# Point mutations in a nanobody against a putative Pasteurellaceae synthase

The target is a putative 2-succinyl-6-hydroxy-2,4-cyclohexadiene-1-carboxylate synthase from Pasteurellaceae.

Target sequence, possibly one domain of the protein: MDEQITLCFLHGLLGSGEDWQEVIQYIQKNAPLIKCITLDLPFHGDEKKTCVKDFAETEIFIQKEIERKIGNESYWLIGYSLGGRIALDFVLQKNVNKNLQGLILEGANFGLSSEEERKARWANDVKWANRFATEALSNVLADWYQQKVFSHLNDKQRQALITKRAGNSGTGIAQMLKATSLAKQEYFLSPSWIIKWEIFRKQHHVVYICGERDEKFKKLAKNIQIPMRVIPNAGHNSHQENPEAFAQSLLDYVKSCYEV

Starting nanobody (VHH), numbered sequentially along the chain: QVQLVESGGGLVQAGGSLKVSCAASGRTISDFIMAWFRQAPGKEREFVSGILFSGRTVYADSVKGRFTISRDNTKNTVSLQMDSLKPEDTAVYYCAALTHSDDKDNPGGILAYWGQGTQVTVSS

The two are predicted to dock like this:
Amino acid sequence: MDEQITLCFLHGLLGSGEDWQEVIQYIQKNAPLIKCITLDLPFHGDEKKTCVKDFAETEIFIQKEIERKIGNESYWLIGYSLGGRIALDFVLQKNVNKNLQGLILEGANFGLSSEEERKARWANDVKWANRFATEALSNVLADWYQQKVFSHLNDKQRQALITKRAGNSGTGIAQMLKATSLAKQEYFLSPSWIIKWEIFRKQHHVVYICGERDEKFKKLAKNIQIPMRVIPNAGHNSHQENPEAFAQSLLDYVKSCYEV
Amino acid sequence: QVQLVESGGGLVQAGGSLKVSCAASGRTISDFIMAWFRQAPGKEREFVSGILFSGRTVYADSVKGRFTISRDNTKNTVSLQMDSLKPEDTAVYYCAALTHSDDKDNPGGILAYWGQGTQVTVSS
């Protein structure tokens, strides 16, 4: 019964499947029977020419990629930040088929509860999108990594990220920011969605992963009462800031779901 | 499987109170998210209130503060106390038992067992 474990990884904004390389290398060494698949999101990595207008089109693309790369096999979905928000929307919009075993969310947001917050977030995302579309990418990235969620990084770490992300298409990132803005996401803890979320959690394995220094998202996970694993010596992007600890925690959780 | 029978509906003046109840048989209500929905003439069925697996309660914005959902696992019943009733609350109220679907063609879907409904009419 379902002995093949397949992990499907969704990266965050400005990233690609390459972001999971160190985690996957650890898994290949320490649990070689586990299959690891990465997806590049629209406008990212090898999918820079793939365009989407909203969450719905993004999820159609993700569904097709899962079918293409995994087929009818059982799989786990792991999503970081934007990729986690896309994974969450995907599994709750009835895109989940019989093959999904679990959902692992790293620093993903469940949506905004008020119209005031959505309006403010949209204005902010549009401002960033305009900068990505029109300014030199390195300048935009320098300001991007000054945001509070990255406040734990030193200047050397920020510069490394700026350099790593320089290959992105600014116009593509601008479109993705708007298409999958948090302002456009459903509030999955609302009365309209909370029942579906609770039934999903009853039927599937779910865990939240946060870096030790990611205070905002640790608080979010506690407030929604989702089981949480904390990655030491890491902030928001824990799978890149401490990939060995992230991979070990992920493997320990997944293995525990198959014990007895 | 589980069978649900609502009771307690009727006619009430605006500002009044009414309690509807749902008796379950065949299975225990603790196996489900128990919920109330309502459907006014010419409108779609809408969510009113629910009790989650944890026992936490959820309410639609339109009824929050006026309605109280409760369950009694010993009697295998769920109830909806409706206070400060308005003409807009006029509807057929349905009890629902919600769980995951075992349907292979719709994995992860929601399976709902419905009662027959009970009419609540609020006169102005």

All structures and binding effects here are model predictions, and experiments might show otherwise.

## The CDR3 loop and CDR2 position 53

The first mutant carries N106->Y in the binder's CDR3, where the asparagine has no steady contact with the target. This mutant is predicted to bind more tightly than the starting design. Y106 lies against target loop residues N95 and N97, and the neighbouring binder residue D105 gains a backbone-to-backbone hydrogen bond with target K98. The broad ring probably gives CDR3 a surface to rest on the target loop, which may also bring the two backbones into register. The mutant becomes the working design.

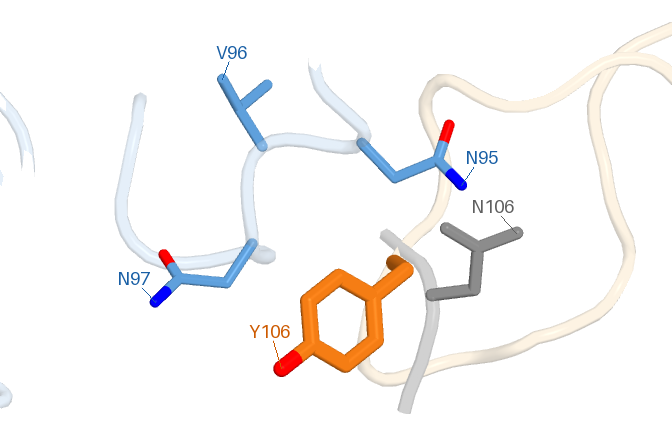
N106->Y near target N95, V96 and N97, with the old side chain in gray, the new one in orange and target residues in blue. In every panel, a dashed line is a polar contact in that particular model; the discussion ignores those that don't recur across predictions.

In CDR2, F53->M replaces a ring that rests against E198, I199 and K202 of a target helix. Set against the working design, the mutant is a much weaker predicted binder. No reliable bound arrangement emerges, so M53 cannot be assigned contacts. Methionine is hydrophobic but flexible, which suggests that this site needs the flat, rigid shape of the ring as well as its nonpolar character. F53 stays.

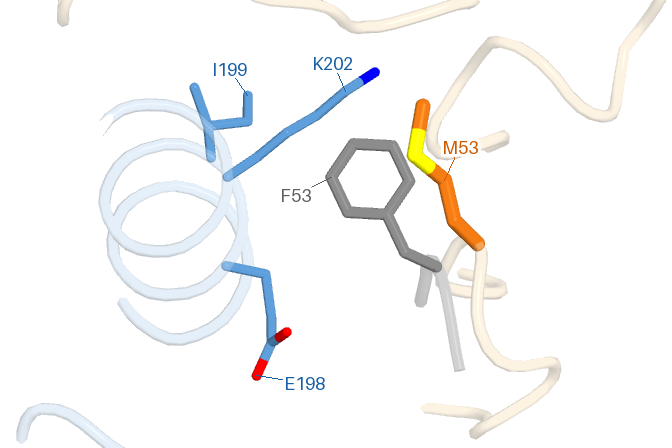
F53->M with target E198, I199 and K202.

G108->A adds a methyl group to a CDR3 residue that only grazes target V96 and K196. The prediction shows essentially no difference in binding. A108 brushes target N95, V96, K196 and H204 without settling against any of them, so the methyl seems to be accommodated but little used. Binder V58 also regains a contact with target P191 that was present in the starting design. The working design keeps G108 at this stage.

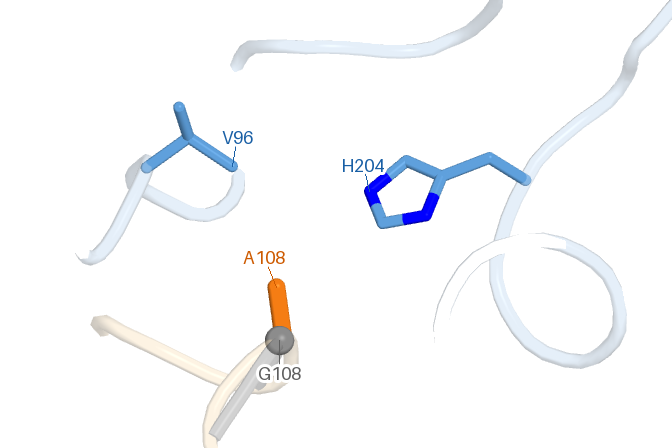
G108->A with target V96 and H204.

I110->V shortens a CDR3 side chain that lies against target K196 and I199. Predicted binding is about the same. V110 keeps the contact with I199 and gives up the one with K196, while the contact between binder V58 and target P191 again appears. The nonpolar contact with I199 may be the more useful part of what this position supplies. The mutation is not carried forward.

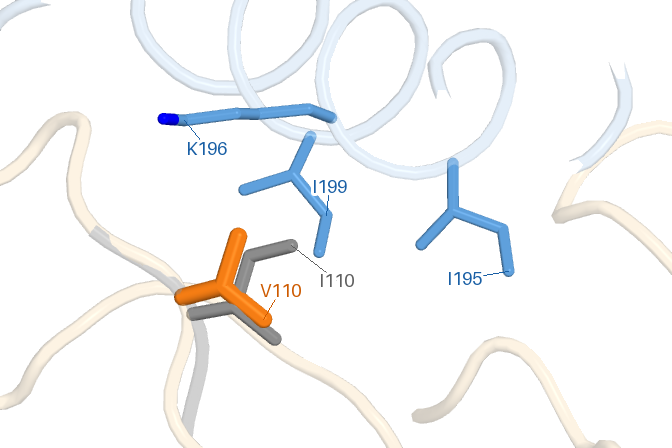
I110->V with target I195, K196 and I199.

F53->E puts a negative charge in place of the CDR2 ring that covers target E198, I199 and K202. Binding after this mutation is predicted to be reduced. E53 makes only a glancing contact with K202, and although binder V58 again meets target P191, that does not compensate. A carboxylate might be expected to pair with the lysine, but no salt bridge forms, and the loss of cover over I199 and the carbon chains of its neighbours is the likely cost. F53 is retained.

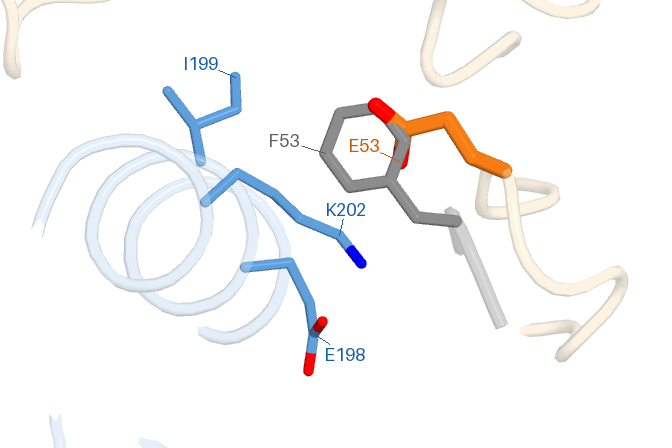
F53->E with target E198, I199 and K202.

Y106->Q exchanges the CDR3 tyrosine, which rests on target N95 and N97, for an amide. The mutant is expected to bind less strongly than the working design. Q106 finds no lasting contact, and the backbone hydrogen bond between binder D105 and target K98 disappears. Glutamine thus behaves much like the original asparagine, supporting the idea that the ring holds this stretch of CDR3 against the target. Y106 stays.

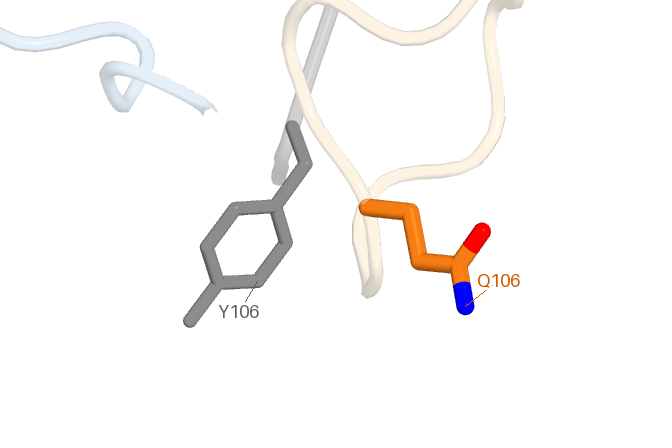
Y106->Q, with the old binder laid onto the new pose and no target residue close enough to be drawn.

## CDR2 positions 52 to 56

R56->L removes a positive charge from a CDR2 position that only brushes target Q225. This mutant is predicted to bind much as the working design does. L56 has no persistent contact with the target. The position appears to be peripheral, so that losing the arginine costs little and a hydrophobic replacement finds nothing to bury. The working design keeps R56.

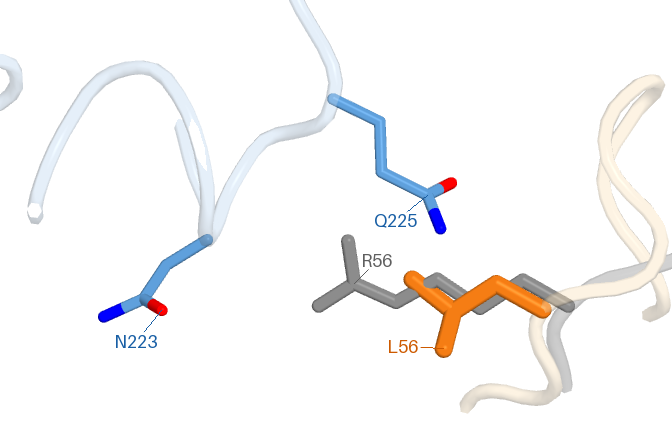
R56->L with target N223 and Q225.

L52->N changes a CDR2 leucine that sits against I194 and E198 of the target helix. Compared with the working design, the mutant is a far weaker binder in the prediction, and it cannot be placed on the target with confidence. Asparagine is close to leucine in size but polar. Holding an amide against an isoleucine would strip it of water without offering a hydrogen-bond partner, which is a plausible source of the penalty. L52 is kept.

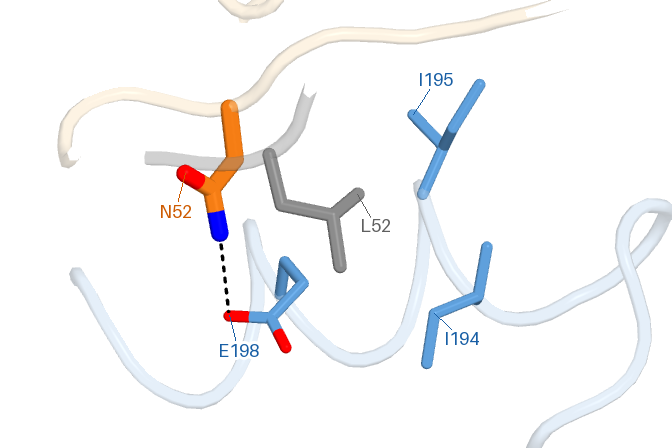
L52->N with target I194, I195 and E198.

F53->N introduces a small, neutral amide where the CDR2 ring meets target E198, I199 and K202. The predicted result is much worse binding. N53 just reaches K202, and binder V58 touches target P191, a contact that by now has accompanied both neutral and harmful mutations. Nonpolar, charged and neutral polar replacements all fall short at position 53, so the missing ring is the most likely common cause. The contacts do not explain why glutamate is the least damaging. F53 remains.

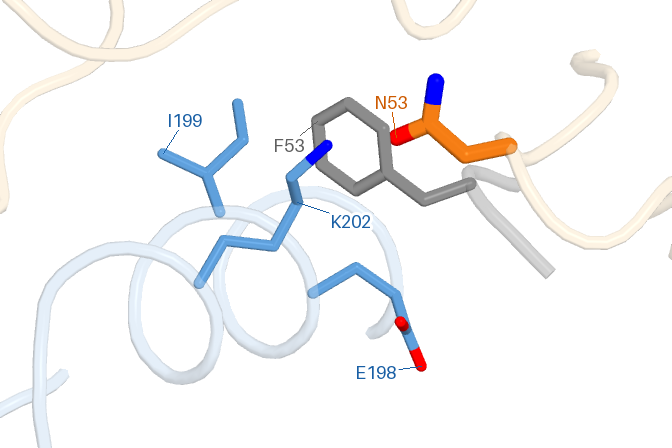
F53->N with target E198, I199 and K202.

## Positions beside target K196 and E198

G108->L places a bulky side chain at the CDR3 glycine that lightly touches target V96 and K196. The net prediction is poorer binding. L108 does make close contact with target K196 and F200, but I33 in the binder's CDR1 loses its contact with target I199. Since alanine is tolerated here, leucine may simply be too large, gaining local contact while shifting the rest of the binder. The mutation is dropped.

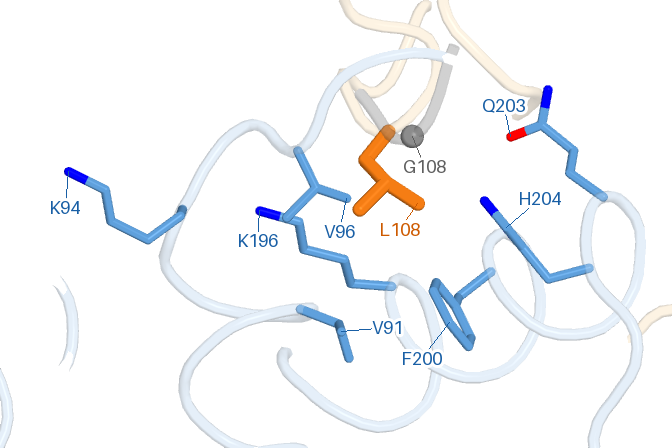
G108->L with target V91, K94, V96, K196, F200, Q203 and H204.

L52->F enlarges the CDR2 side chain that meets target I194 and E198 while keeping it hydrophobic. Modelled binding to the target is reduced. F52 keeps both contacts and adds target I195, and binder R56 forms a salt bridge with target E198, but binder F53 loses its contact with target I199. The larger residue probably displaces its neighbour, and the new contacts apparently do not repay that. Together with the asparagine mutant, this suggests that position 52 needs both the nonpolar character and the size of leucine, which stays.

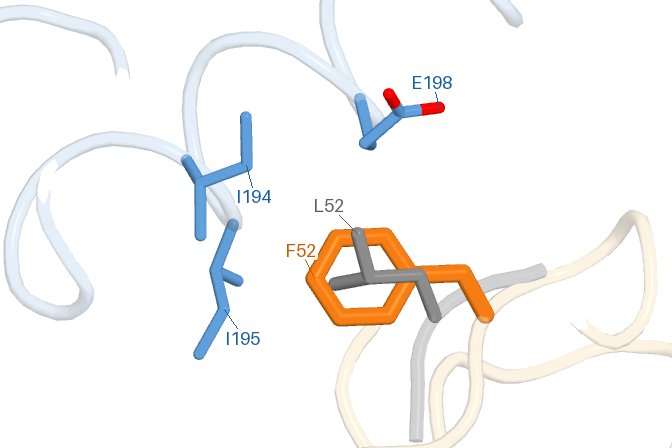
L52->F with target I194, I195 and E198.

G109->K gives a long, positively charged side chain to a CDR3 position that skims target N95 and I199. The mutant is predicted to bind more strongly than the working design. K109 lies against target N95, and binder V58 contacts target P191. No salt bridge is seen for the lysine, so the gain may come from added contact with the target loop, or from the reduced backbone freedom that follows replacement of a glycine. The working design now carries Y106 and K109.

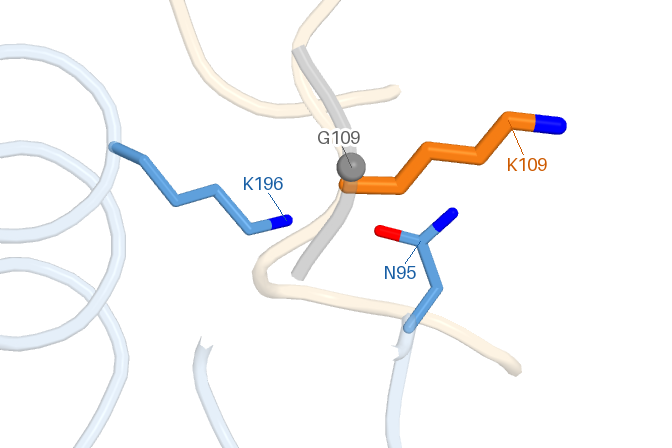
G109->K with target N95 and K196.

## Around target N95, Q203 and Q225

Y106->D substitutes a short, acidic side chain for the CDR3 tyrosine, which in the current working design spans target N95, V96 and N97. This mutant is predicted to bind far more loosely. D106 only grazes N95, and the losses spread along the loop: binder D105 loses its backbone hydrogen bond with target K98, binder G108 loses its backbone hydrogen bond to target K196, and binder K109 leaves target N95. A new hydrogen bond from the backbone of binder P107 to target Q203 does not make up for them. As with asparagine and glutamine, the absence of the ring seems to leave CDR3 poorly seated. Y106 is retained.

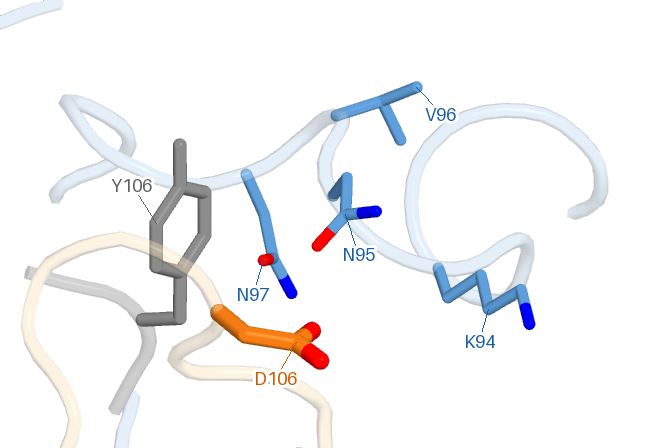
Y106->D with target K94, N95, V96 and N97.

R56->M replaces the CDR2 arginine, still in marginal contact with target Q225, with a long, uncharged side chain. Against the working design, the mutant is a roughly equivalent predicted binder. M56 touches Q225 just as lightly. This agrees with the leucine mutant and suggests that the charge at position 56 contributes little in these designs. R56 stays.

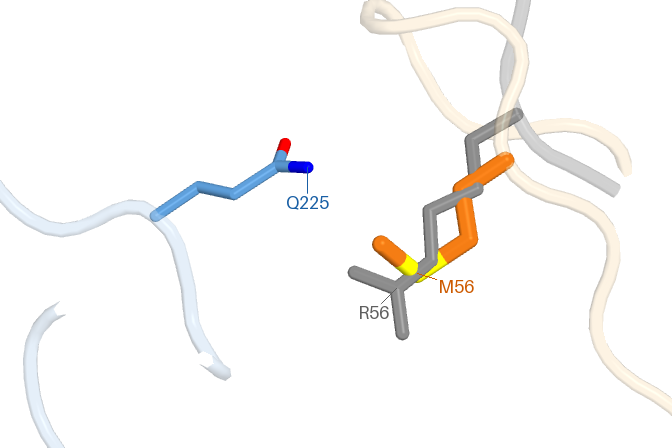
R56->M with target Q225.

G108->A is now made in the presence of K109, where the CDR3 glycine forms a backbone hydrogen bond to target K196. The prediction is better binding. A108 sits against target F200, and the backbone of binder P107 gains a hydrogen bond to target Q203. The same mutation was neutral earlier, and the two backgrounds differ only at position 109. The lysine may therefore arrange the loop so that a methyl group can reach the phenylalanine. A108 joins the working design.

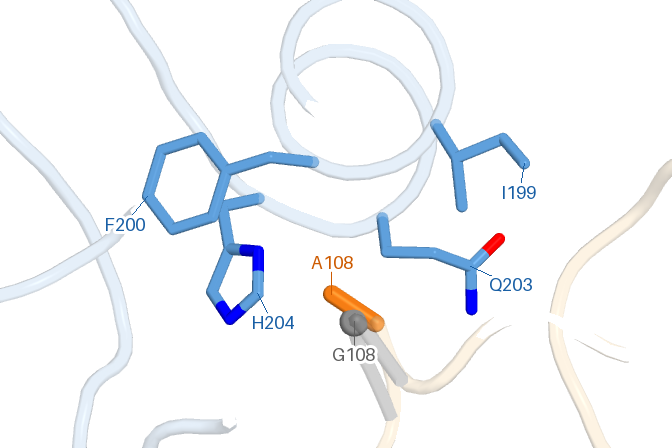
G108->A with target I199, F200, Q203 and H204.

H100->V alters a CDR3 histidine that both lies against target Q203 and hydrogen-bonds to it. The predicted outcome is much poorer binding, with no dependable model of the complex. Valine is shorter and has no side-chain donor or acceptor, so it cannot reproduce the hydrogen bond. This one mutant does not distinguish the loss of that bond from the loss of the ring's shape. H100 is kept.

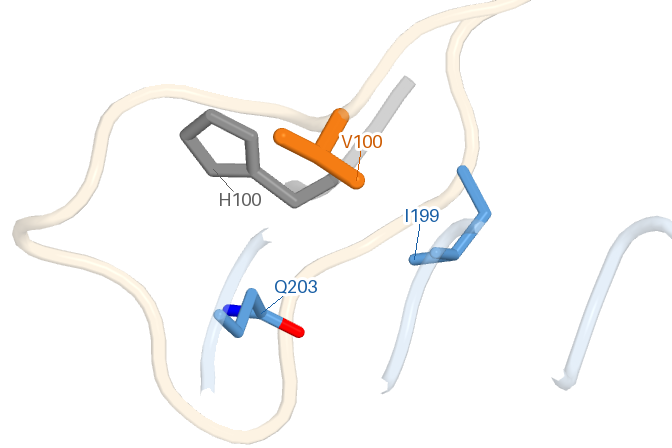
H100->V with target I199 and Q203.

## The interface as a whole

The best design combines N106->Y, G109->K and G108->A, all in CDR3. It is predicted to bind far better than the starting nanobody, and its interface is modelled with confidence.

Final sequence: QVQLVESGGGLVQAGGSLKVSCAASGRTISDFIMAWFRQAPGKEREFVSGILFSGRTVYADSVKGRFTISRDNTKNTVSLQMDSLKPEDTAVYYCAALTHSDDKDYPAKILAYWGQGTQVTVSS

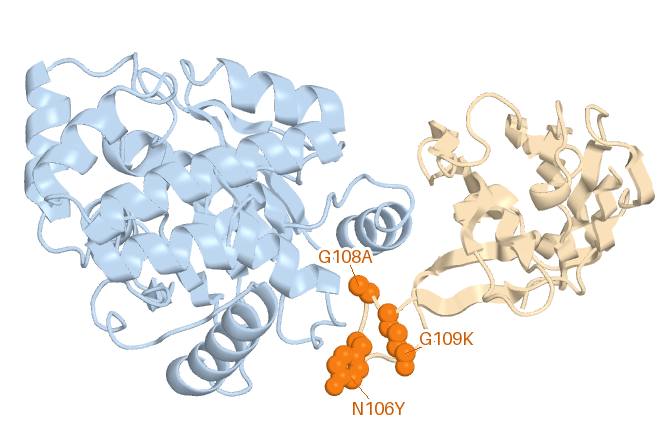
The whole final complex, with the target in pale blue, the binder in pale orange and the side chains that differ from the start as orange spheres.

Against the target's helical surface from I194 to K202, the predictions favor closely fitted hydrophobic side chains: leucine at binder position 52 and an aromatic ring at 53. Binder I33, F47, V58 and L98 extend this nonpolar contact over target P191, I194 and I195, although none of them was mutated. Position 110 accepts isoleucine or valine against target I199.

At the target loop from N95 to K98, the predictions favor tyrosine at binder position 106 with lysine at 109. Beside them, binder D105 makes a backbone hydrogen bond and, in the final design, a salt bridge with target K98. Once K109 is present, alanine is preferred at 108, facing target F200. Target Q203 is best met by histidine at 100, supported by the backbone of binder P107. Position 56 tolerates uncharged replacements in the designs where they were tried, though R56 hydrogen-bonds to target Q225 in the final complex.

The predictions disfavor non-aromatic replacements at binder positions 53 and 106, a polar residue at 52 and valine at 100. They also disfavor extra bulk at 52 and a residue as large as leucine at 108, each of which adds contacts locally while another binder residue loses its hold on target I199.